The target is bacterial phosphopantetheine adenylyltransferase.

Target sequence: MRSVIYPGNFDPITNGHLDIIQRATSAFDHVVVALTQNSSKTPTFSLEKRFELIQVCTSEFKNVEIDSFQGLLVDYAKSRHIKTILRGLRAISDFEYEFMMANMNRRIADDIETVFMMTRETNFYVSSKLVHEVARLGGNVESMVPKAVSEALSHLTKASN

Starting binder sequence: NDQIQFLVAYKNIDGDDDKLPKFAFLIDDDGDGELDRWELYKVVDGELKLIKEGKASKDDKLAKRFRKSWDIIYNN

The predicted pose of the binder on its target:
Amino acid sequence: MRSVIYPGNFDPITNGHLDIIQRATSAFDHVVVALTQNSSKTPTFSLEKRFELIQVCTSEFKNVEIDSFQGLLVDYAKSRHIKTILRGLRAISDFEYEFMMANMNRRIADDIETVFMMTRETNFYVSSKLVHEVARLGGNVESMVPKAVSEALSHLTKASN
Amino acid sequence: NDQIQFLVAYKNIDGDDDKLPKFAFLIDDDGDGELDRWELYKVVDGELKLIKEGKASKDDKLAKRFRKSWDIIYNN
């Protein structure tokens, strides 16, 4: 039926990500939350931990699958027989990058489409990077991330002290 | 509210305007799986500004292009 791939690092999953996943579960019959294994950045959480956190945070949705992949997103989409990619848009800088990536993907595979969902305004400025910076400085991230994620972050800050 | 909508990005759609990214909302007003209408936007200073809109049932190039995208998204 209608299937979509929602790719990202999810390091960690935030309330902005969860909002988009929830809206995707209403618009699509099957949602694949796909962890990208991008070697250009050192992740804060292990692949296993990120997978676990997404699983806990999405456990109420019956049509969510969690997966991971390496390589080109369009190759992964073809391997899954899924033609639709979901991306979130947060800020002005996201438009240019996401526009370029969506058109590149369509150029590589002309039967693949990218759909966008705008994050809700309460989550416009929430990113995994900002969450880490706030937590590192001793700030409270409970309004930015699900409870399981805030607990996981607190264990990291204790270990680094 | 049964409305379904998707935002999709396009390059070189509708001819000779500026080089700014173009985005369209593809809208199914009653959730019956059929594309009803579309709204075409450009990005100006970080905001989406409406430049055109129309019905998906029209026999024109934009409606045909948007129906193609809808078929990929909805019918696979």
């Amino acid at each position: 039926m209608r299937s979509v791939i929602y790719p990202g690092n999810f390091d960690p999953i935030t309330n902005g990500h969860l909002d988009i996943i929830q809206r995707a579960t209403s618009a699509f019959d099957h949602v694949v939350v796909a962890l990208t294994q991008n070697s250009s950045k050192t992740p804060t959480f292990s692949l296993e931990k990120r997978f676990e956190l997404i699983q806990v945070c999405t456990s109420e949705f019956k049509n969510v699958e969690i997966d991971s992949f390496q390589g080109l997103l369009v190759d992964y989409a073809k391997s899954r027989h899924i033609k639709t990619i979901l991306r979130g848009l947060r800020a002005i800088s996201d438009f240019e990058y996401e526009f370029m990536m969506a058109n590149m993907n369509r150029r590589i595979a002309d039967d693949i489409e990218t759909v966008f969902m705008m994050t809700r305004e309460t989550n416009f400025y929430v990113s995994s990077k900002l969450v880490h910076e706030v937590a590192r400085l001793g700030g409270n991230v409970e309004s930015m991330v699900p409870k399981a994620v805030s607990e996981a972050l607190s264990h990291l800050t204790k270990a680094s002290n | 509210n049964d409305q379904i909508q998707f935002l999709v990005a396009y390059k070189n759609i509708d001819g000779d305007d500026d080089k700014l990214p173009k985005f369209a909302f593809l809208i199914d007003d009653d959730g019956d799986g059929e594309l009803d209408r579309w709204e075409l936007y450009k990005v100006v200073d970080g905001e989406l500004k409406l430049i055109k809109e129309g019905k998906a049932s029209k026999d024109d190039k934009l409606a045909k292009r948007f129906r193609k995208s809808w078929d990929i998204i909805y019918n696979n």

Every structure and outcome here is a computed prediction, not a measurement.

## Candidate 1

Q: What do Phe23His, in the binder's second strand, and Ser69Glu, in its helix, do together?

A: Predicted affinity decreases sharply, and the binder can no longer be placed reliably. Phe23 had nestled against target Phe95, Phe99 and Phe116, while Ser69 hydrogen-bonded to target Glu113. A polar ring among phenylalanines or an acid beside an acid could each be responsible.

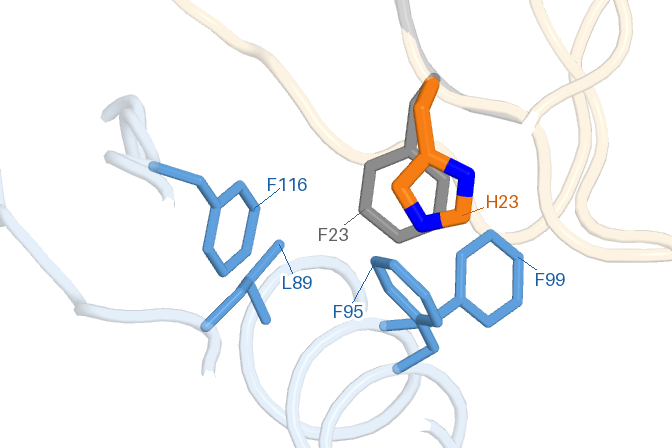
Phe23His overlaid on the parent's pose, with the old side chain gray, the new one orange, and target Phe95, Phe99 and Phe116 blue. Throughout, dashed lines are the polar contacts of just the one model drawn; the text counts only contacts that most of the models share.

## Candidate 2

Q: How does Leu7Asn, in the binder's first strand, fare?

A: It is predicted to impair binding. Asparagine keeps leucine's backbone pairing and contact with target Phe116, and adds a hydrogen bond to that residue's backbone. The extra bond probably cannot repay the loss of a hydrophobic side chain beside the ring.

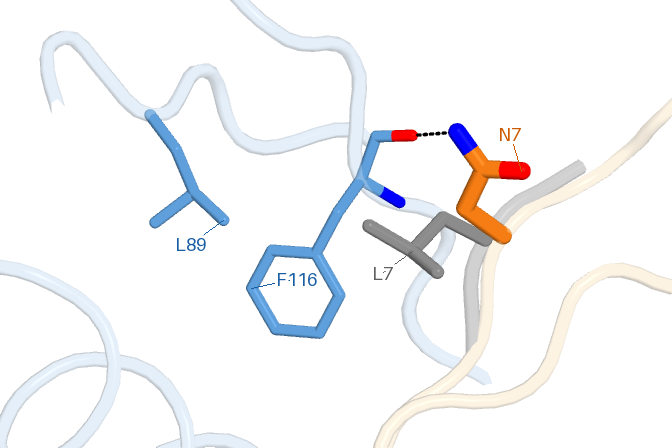
Leu7Asn beside target Leu89 and Phe116.

## Candidate 3

Q: What follows from Lys11Glu, in a binder loop, with Leu48Phe in the fourth strand?

A: Predicted affinity increases, and both edits enter the parent sequence. Lys11 made a backbone hydrogen bond to target Asn103; Glu11 touches target Phe99 and Asn103 and forms a salt bridge with Arg107. Phe48, like the leucine, meets target Phe95, which binder Phe23 stops touching. Better charge matching or aromatic packing may help, but neither edit is isolated.

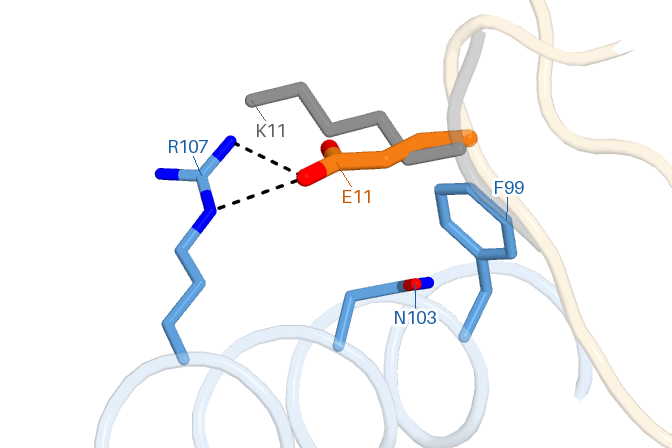
Lys11Glu with target Phe99, Asn103 and Arg107.

## Candidate 4

Q: What if the binder takes Leu7Phe and Glu11Pro?

A: It is expected to be a much weaker binder. Phe7 retains the backbone pairing and contact with target Phe116, whereas Pro11 keeps target Asn103 but loses Phe99 and Arg107. The larger ring may fit poorly, or proline may constrain the loop unfavorably.

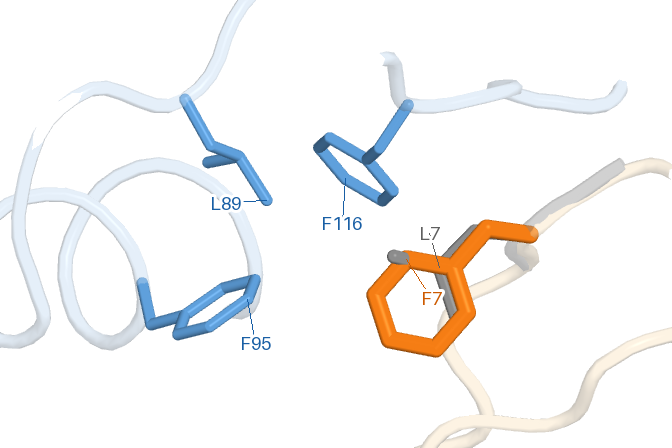
Leu7Phe among target Leu89, Phe95 and Phe116.

## Candidate 5

Q: What is the effect of Ile72Lys in the binder's helix?

A: Predicted affinity decreases. Isoleucine lay against target Asp111, Ile112 and Glu113, while lysine offers only a hydrogen bond to the backbone of target Asp110. Binder Ala9 also parts from target Phe116, and binder Arg65 from target Glu113. Lost packing seems to outweigh the new hydrogen bonds here and at neighboring binder positions.

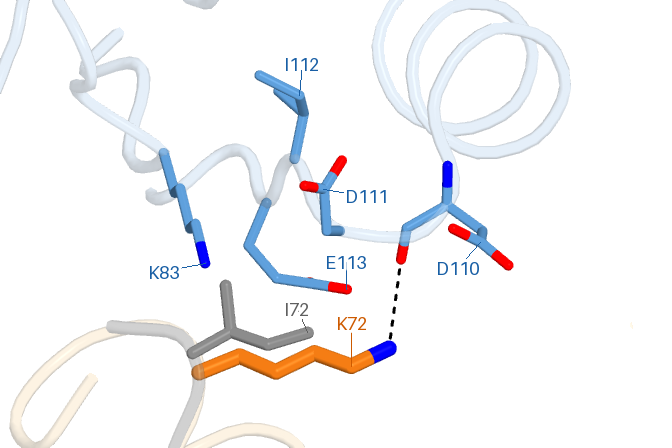
Ile72Lys near target Asp110, Asp111, Ile112 and Glu113.

## Candidate 6

Q: How does Phe6Trp, in the binder's first strand, compare with the parent sequence?

A: Predicted affinity is about the same, so Phe6 stays. Tryptophan preserves the contacts with target Phe28 and Val115 and also reaches Ala27 and Met117. The site appears to have room for a larger ring without rewarding it.

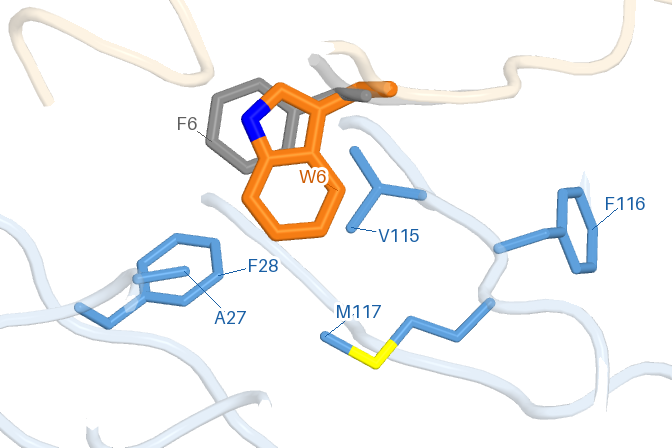
Phe6Trp with target Ala27, Phe28, Val115 and Met117.

## Candidate 7

Q: And Phe6Tyr at the same binder position?

A: Predicted binding holds steady, and the edit is not kept. The ring still rests on target Phe28 and Val115, and now hydrogen-bonds to target Arg2 and the backbone of Ala27. Those bonds may merely replace ones the hydroxyl would make with water.

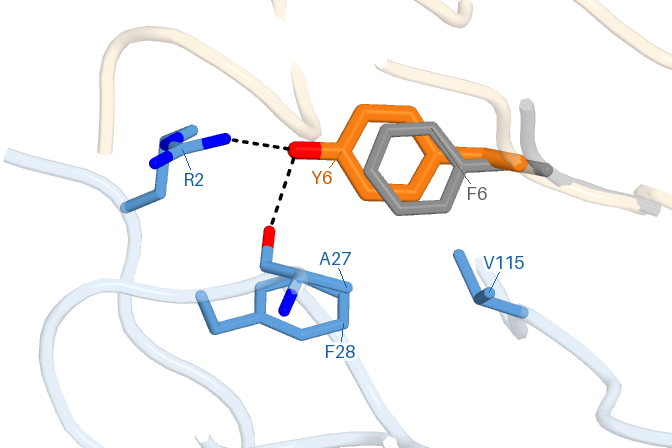
Phe6Tyr with target Arg2, Ala27, Phe28 and Val115.

## Candidate 8

Q: What does Glu11Ala do in the binder's loop?

A: Predicted affinity is essentially unchanged, and Glu11 stays. Alanine gives up target Phe99 and Arg107, but still touches Asn103 and bonds to it through the backbone. Binder Arg65 also loses its salt bridge to target Glu113. Neither ion pair looks essential, which cautions against crediting candidate 3's gain to the Arg107 bridge.

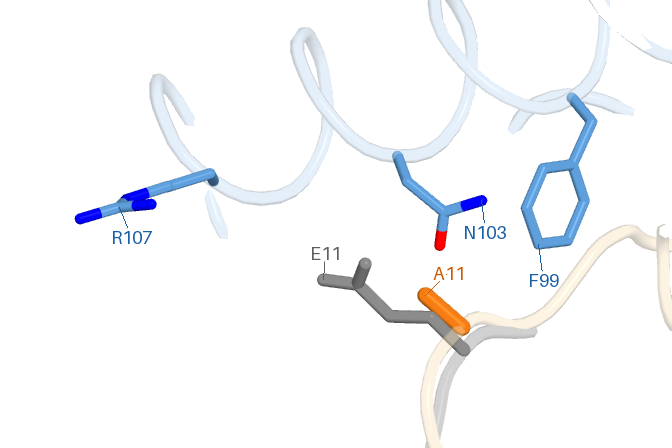
Glu11Ala near target Phe99, Asn103 and Arg107.

## Candidate 9

Q: What happens with Leu7Asn and Ala9Gln, both in the binder's first strand?

A: The pair is predicted to impair binding severely. Asn7 hydrogen-bonds to target Phe116 but no longer packs against it. Gln9 keeps alanine's contacts with target Phe99, Phe116 and Arg106, adding a bond to Asn103. The drop exceeds that of Leu7Asn alone in an earlier parent sequence, suggesting that a second amide suits this aromatic patch poorly.

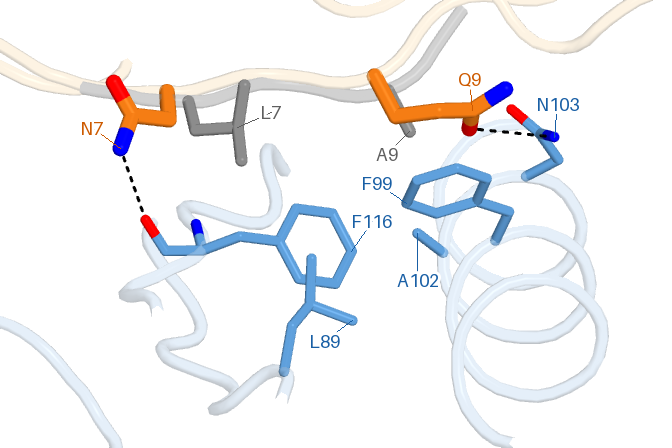
Ala9Gln and Leu7Asn with target Leu89, Phe99, Asn103 and Phe116.

## Candidate 10

Q: How do Glu11Leu and Val43Leu, the latter in the binder's third strand, perform?

A: This candidate is expected to be a weaker binder. Leu11 touches target Phe99 and bonds to Asn103 through its backbone, but loses the Arg107 bridge. Leu43 keeps target Phe95 and adds Ile92. Since alanine lost that bridge harmlessly, the contacts leave the decline unexplained.

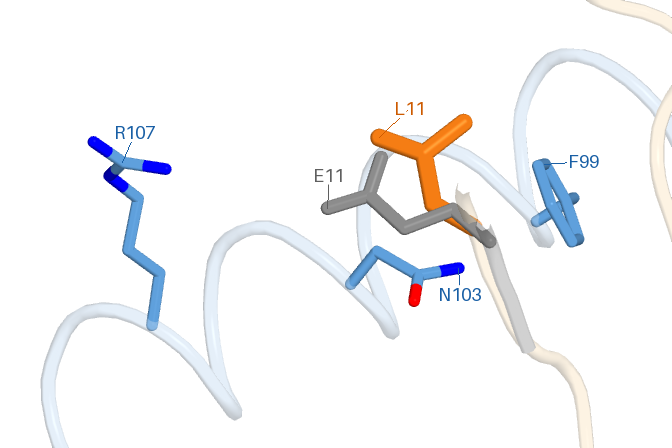
Glu11Leu beside target Phe99, Asn103 and Arg107.

## Candidate 11

Q: What comes of Pro21Met, in the loop before the binder's second strand?

A: It is predicted to improve binding and joins the parent sequence. Proline reached only target Phe99, whereas methionine lies along Phe95, Glu96 and Phe99. Its long, flexible, nonpolar side chain plausibly covers more of this aromatic helix face.

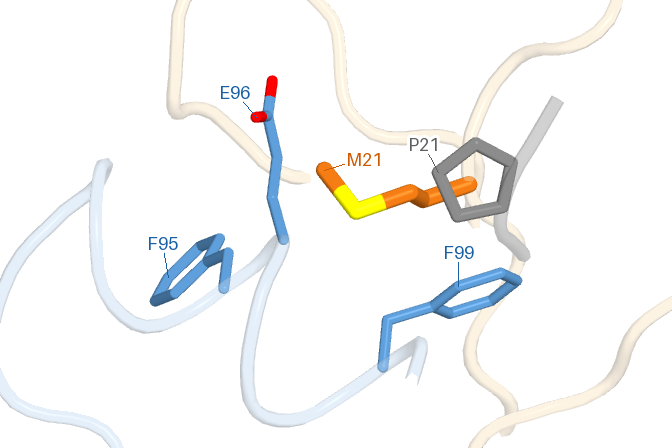
Pro21Met against target Phe95, Glu96 and Phe99.

## Candidate 12

Q: What about Glu11Phe and Met21Ala in the binder's loop region?

A: Predicted affinity decreases steeply. Ala21 keeps only target Phe99, surrendering Phe95 and Glu96. Phe11 touches target Phe99 and Asn103 but lacks glutamate's bonds to Asn103 and Arg107. Binder Tyr10 and Phe23 also lose contacts. Removing methionine's reach probably contributes, though Phe11 may share the blame.

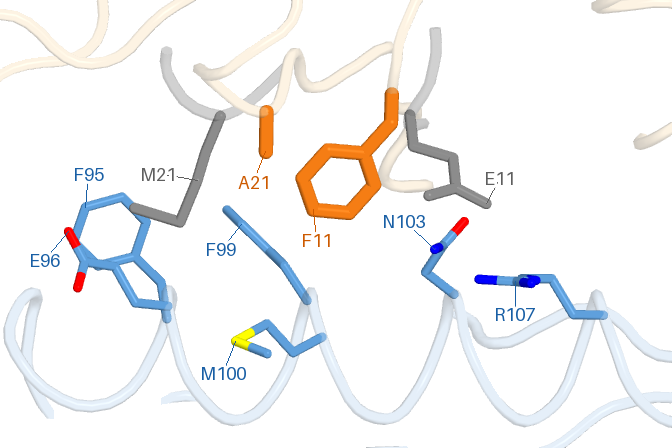
Glu11Phe and Met21Ala with target Phe95, Glu96, Phe99, Asn103 and Arg107.

## Candidate 13

Q: How does the binder respond to Ala9Gly in its first strand and Arg65Asn in its helix?

A: The edits are predicted to impair binding. Gly9 keeps the backbone bond to target Arg106 but, lacking a methyl group, leaves Phe99 and Phe116. Asn65 loses the bridge to target Glu113 and finds no lasting partner. Either loss could matter, and glycine may also loosen the strand.

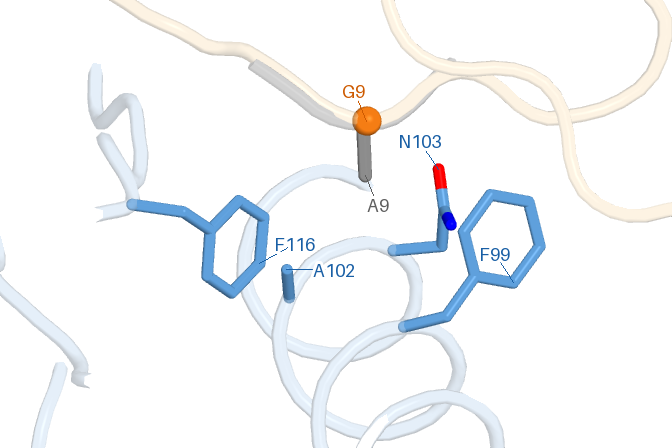
Ala9Gly near target Phe99, Ala102, Asn103 and Phe116.

## Candidate 14

Q: What does Asp16Thr, in a binder loop, do?

A: Predicted affinity stays level, and Asp16 is retained. Neither residue touches the target consistently, which is probably why removing the charge matters little.

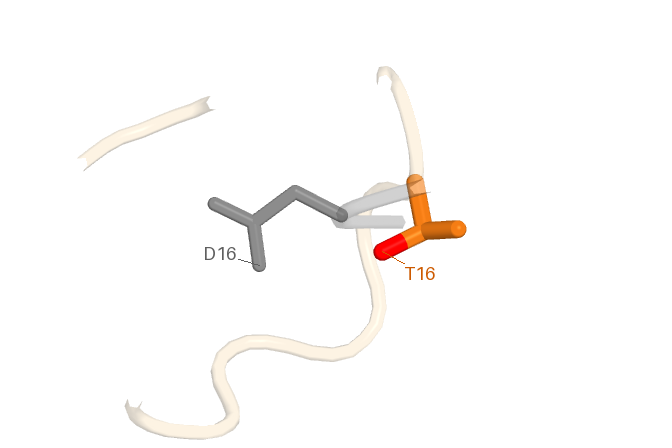
Asp16Thr, with no target residue near enough to draw.

## Candidate 15

Q: What results from the binder edits Phe23Gln and Arg65Ala?

A: A far weaker binder is expected. Gln23 holds target Phe99 but loses Phe116, and Ala65 forfeits the bridge to target Glu113. Binder Met21 also trades target Phe95 for Met100. As in candidate 1, disturbing the aromatic cluster is a plausible cause, but a second edit clouds the attribution.

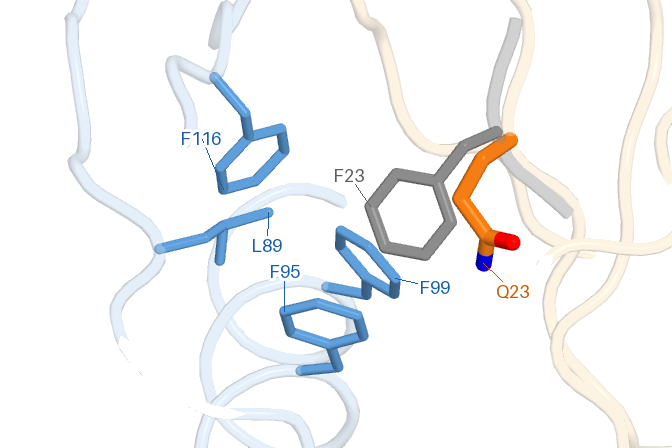
Phe23Gln among target Leu89, Phe95, Phe99 and Phe116.

## Candidate 16

Q: What does the binder edit Arg65Met do alone?

A: Predicted affinity decreases greatly, and no dependable bound arrangement emerges. Arg65 had paired with target Glu113, despite lying near the like-charged Arg106. Methionine probably suits this charged patch poorly, although the missing bridge cannot be the whole explanation, since candidate 8 tolerates its loss.

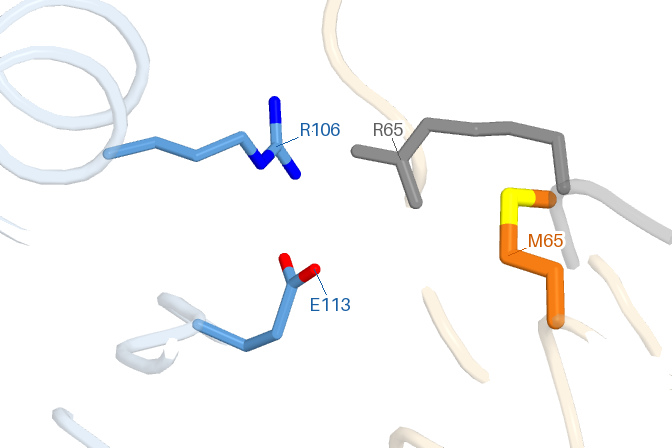
Arg65Met overlaid on the parent's pose, beside target Arg106 and Glu113.

## Candidate 17

Q: How does Tyr10Arg, in the binder's first strand, turn out?

A: It is predicted to impair binding heavily. Tyrosine leaned on target Arg106, whereas arginine brings a like charge close to it and pairs with target Glu113. Binder Arg65 loses its own bridge to that glutamate, and binder Glu11 its backbone bond to target Asn103. Repulsion and competition between the arginines are likely causes.

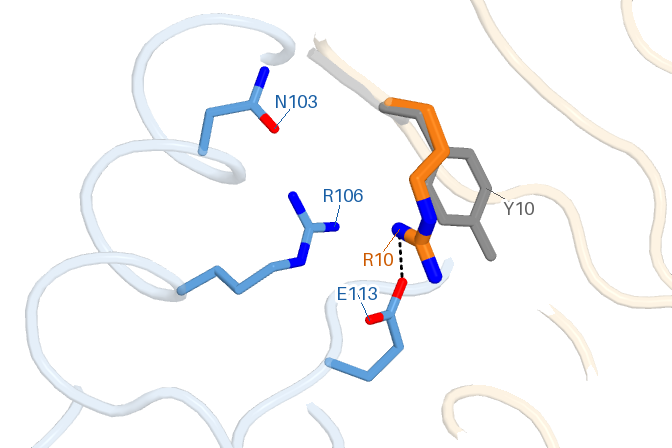
Tyr10Arg with target Asn103, Arg106 and Glu113.

## Candidate 18

Q: What happens when Phe6Tyr accompanies Tyr74Trp in the binder's helix?

A: Predicted binding is much the same, and the parent sequence stands. Tyr6 again adds hydrogen bonds to target Arg2 and Ala27. Trp74 stays against target Arg2 but loses tyrosine's hydrogen bond to it. This region appears tolerant of aromatic exchanges.

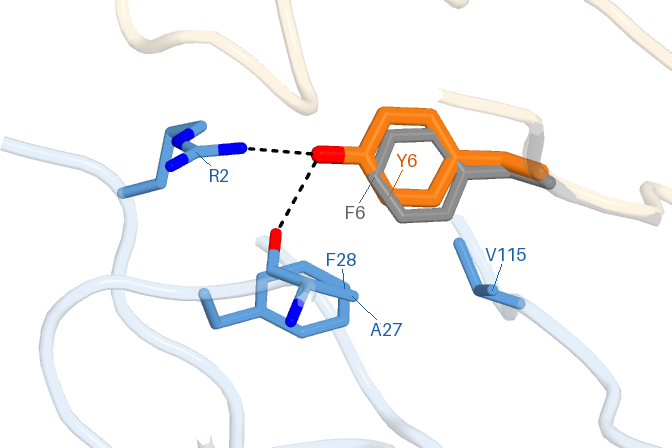
Phe6Tyr beside target Arg2, Ala27, Phe28 and Val115.

## The resulting design

The best design carries Lys11Glu, Pro21Met and Leu48Phe, and is expected to be a much stronger binder than the start.

Final binder sequence: NDQIQFLVAYENIDGDDDKLMKFAFLIDDDGDGELDRWELYKVVDGEFKLIKEGKASKDDKLAKRFRKSWDIIYNN

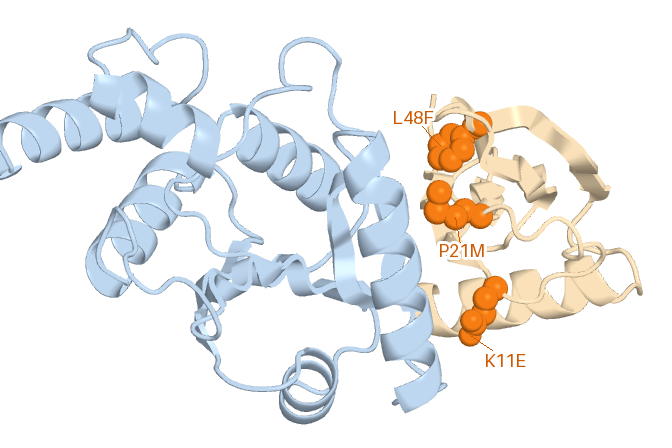
The whole final complex, with the target pale blue, the binder pale orange and side chains that differ from the start as orange spheres.

The predictions favor nonpolar coverage of target Phe95, Phe99 and Phe116. The binder supplies it with Leu7, whose backbone also pairs with Phe116, a small Ala9, a long Met21, and Phe23, Val43 and Phe48. Methionine at 21 is the only gain traced to a single edit.

Around target Arg106 and Asp111 to Glu113, they favor binder Tyr10, Arg65 and a hydrophobic Ile72, with Ser69 providing a hydrogen bond and Ile73 further packing. Binder position 6 accepts phenylalanine, tyrosine or tryptophan, and position 11 glutamate or alanine.

The clearest binder edits to avoid are Leu7Asn, Tyr10Arg, Arg65Met and Ile72Lys. Polar replacements for Phe23, and glycine or glutamine at 9, also look unfavorable, though they appear only in paired edits. Added hydrogen bonds do not by themselves raise predicted affinity, and seem a poor trade for hydrophobic packing.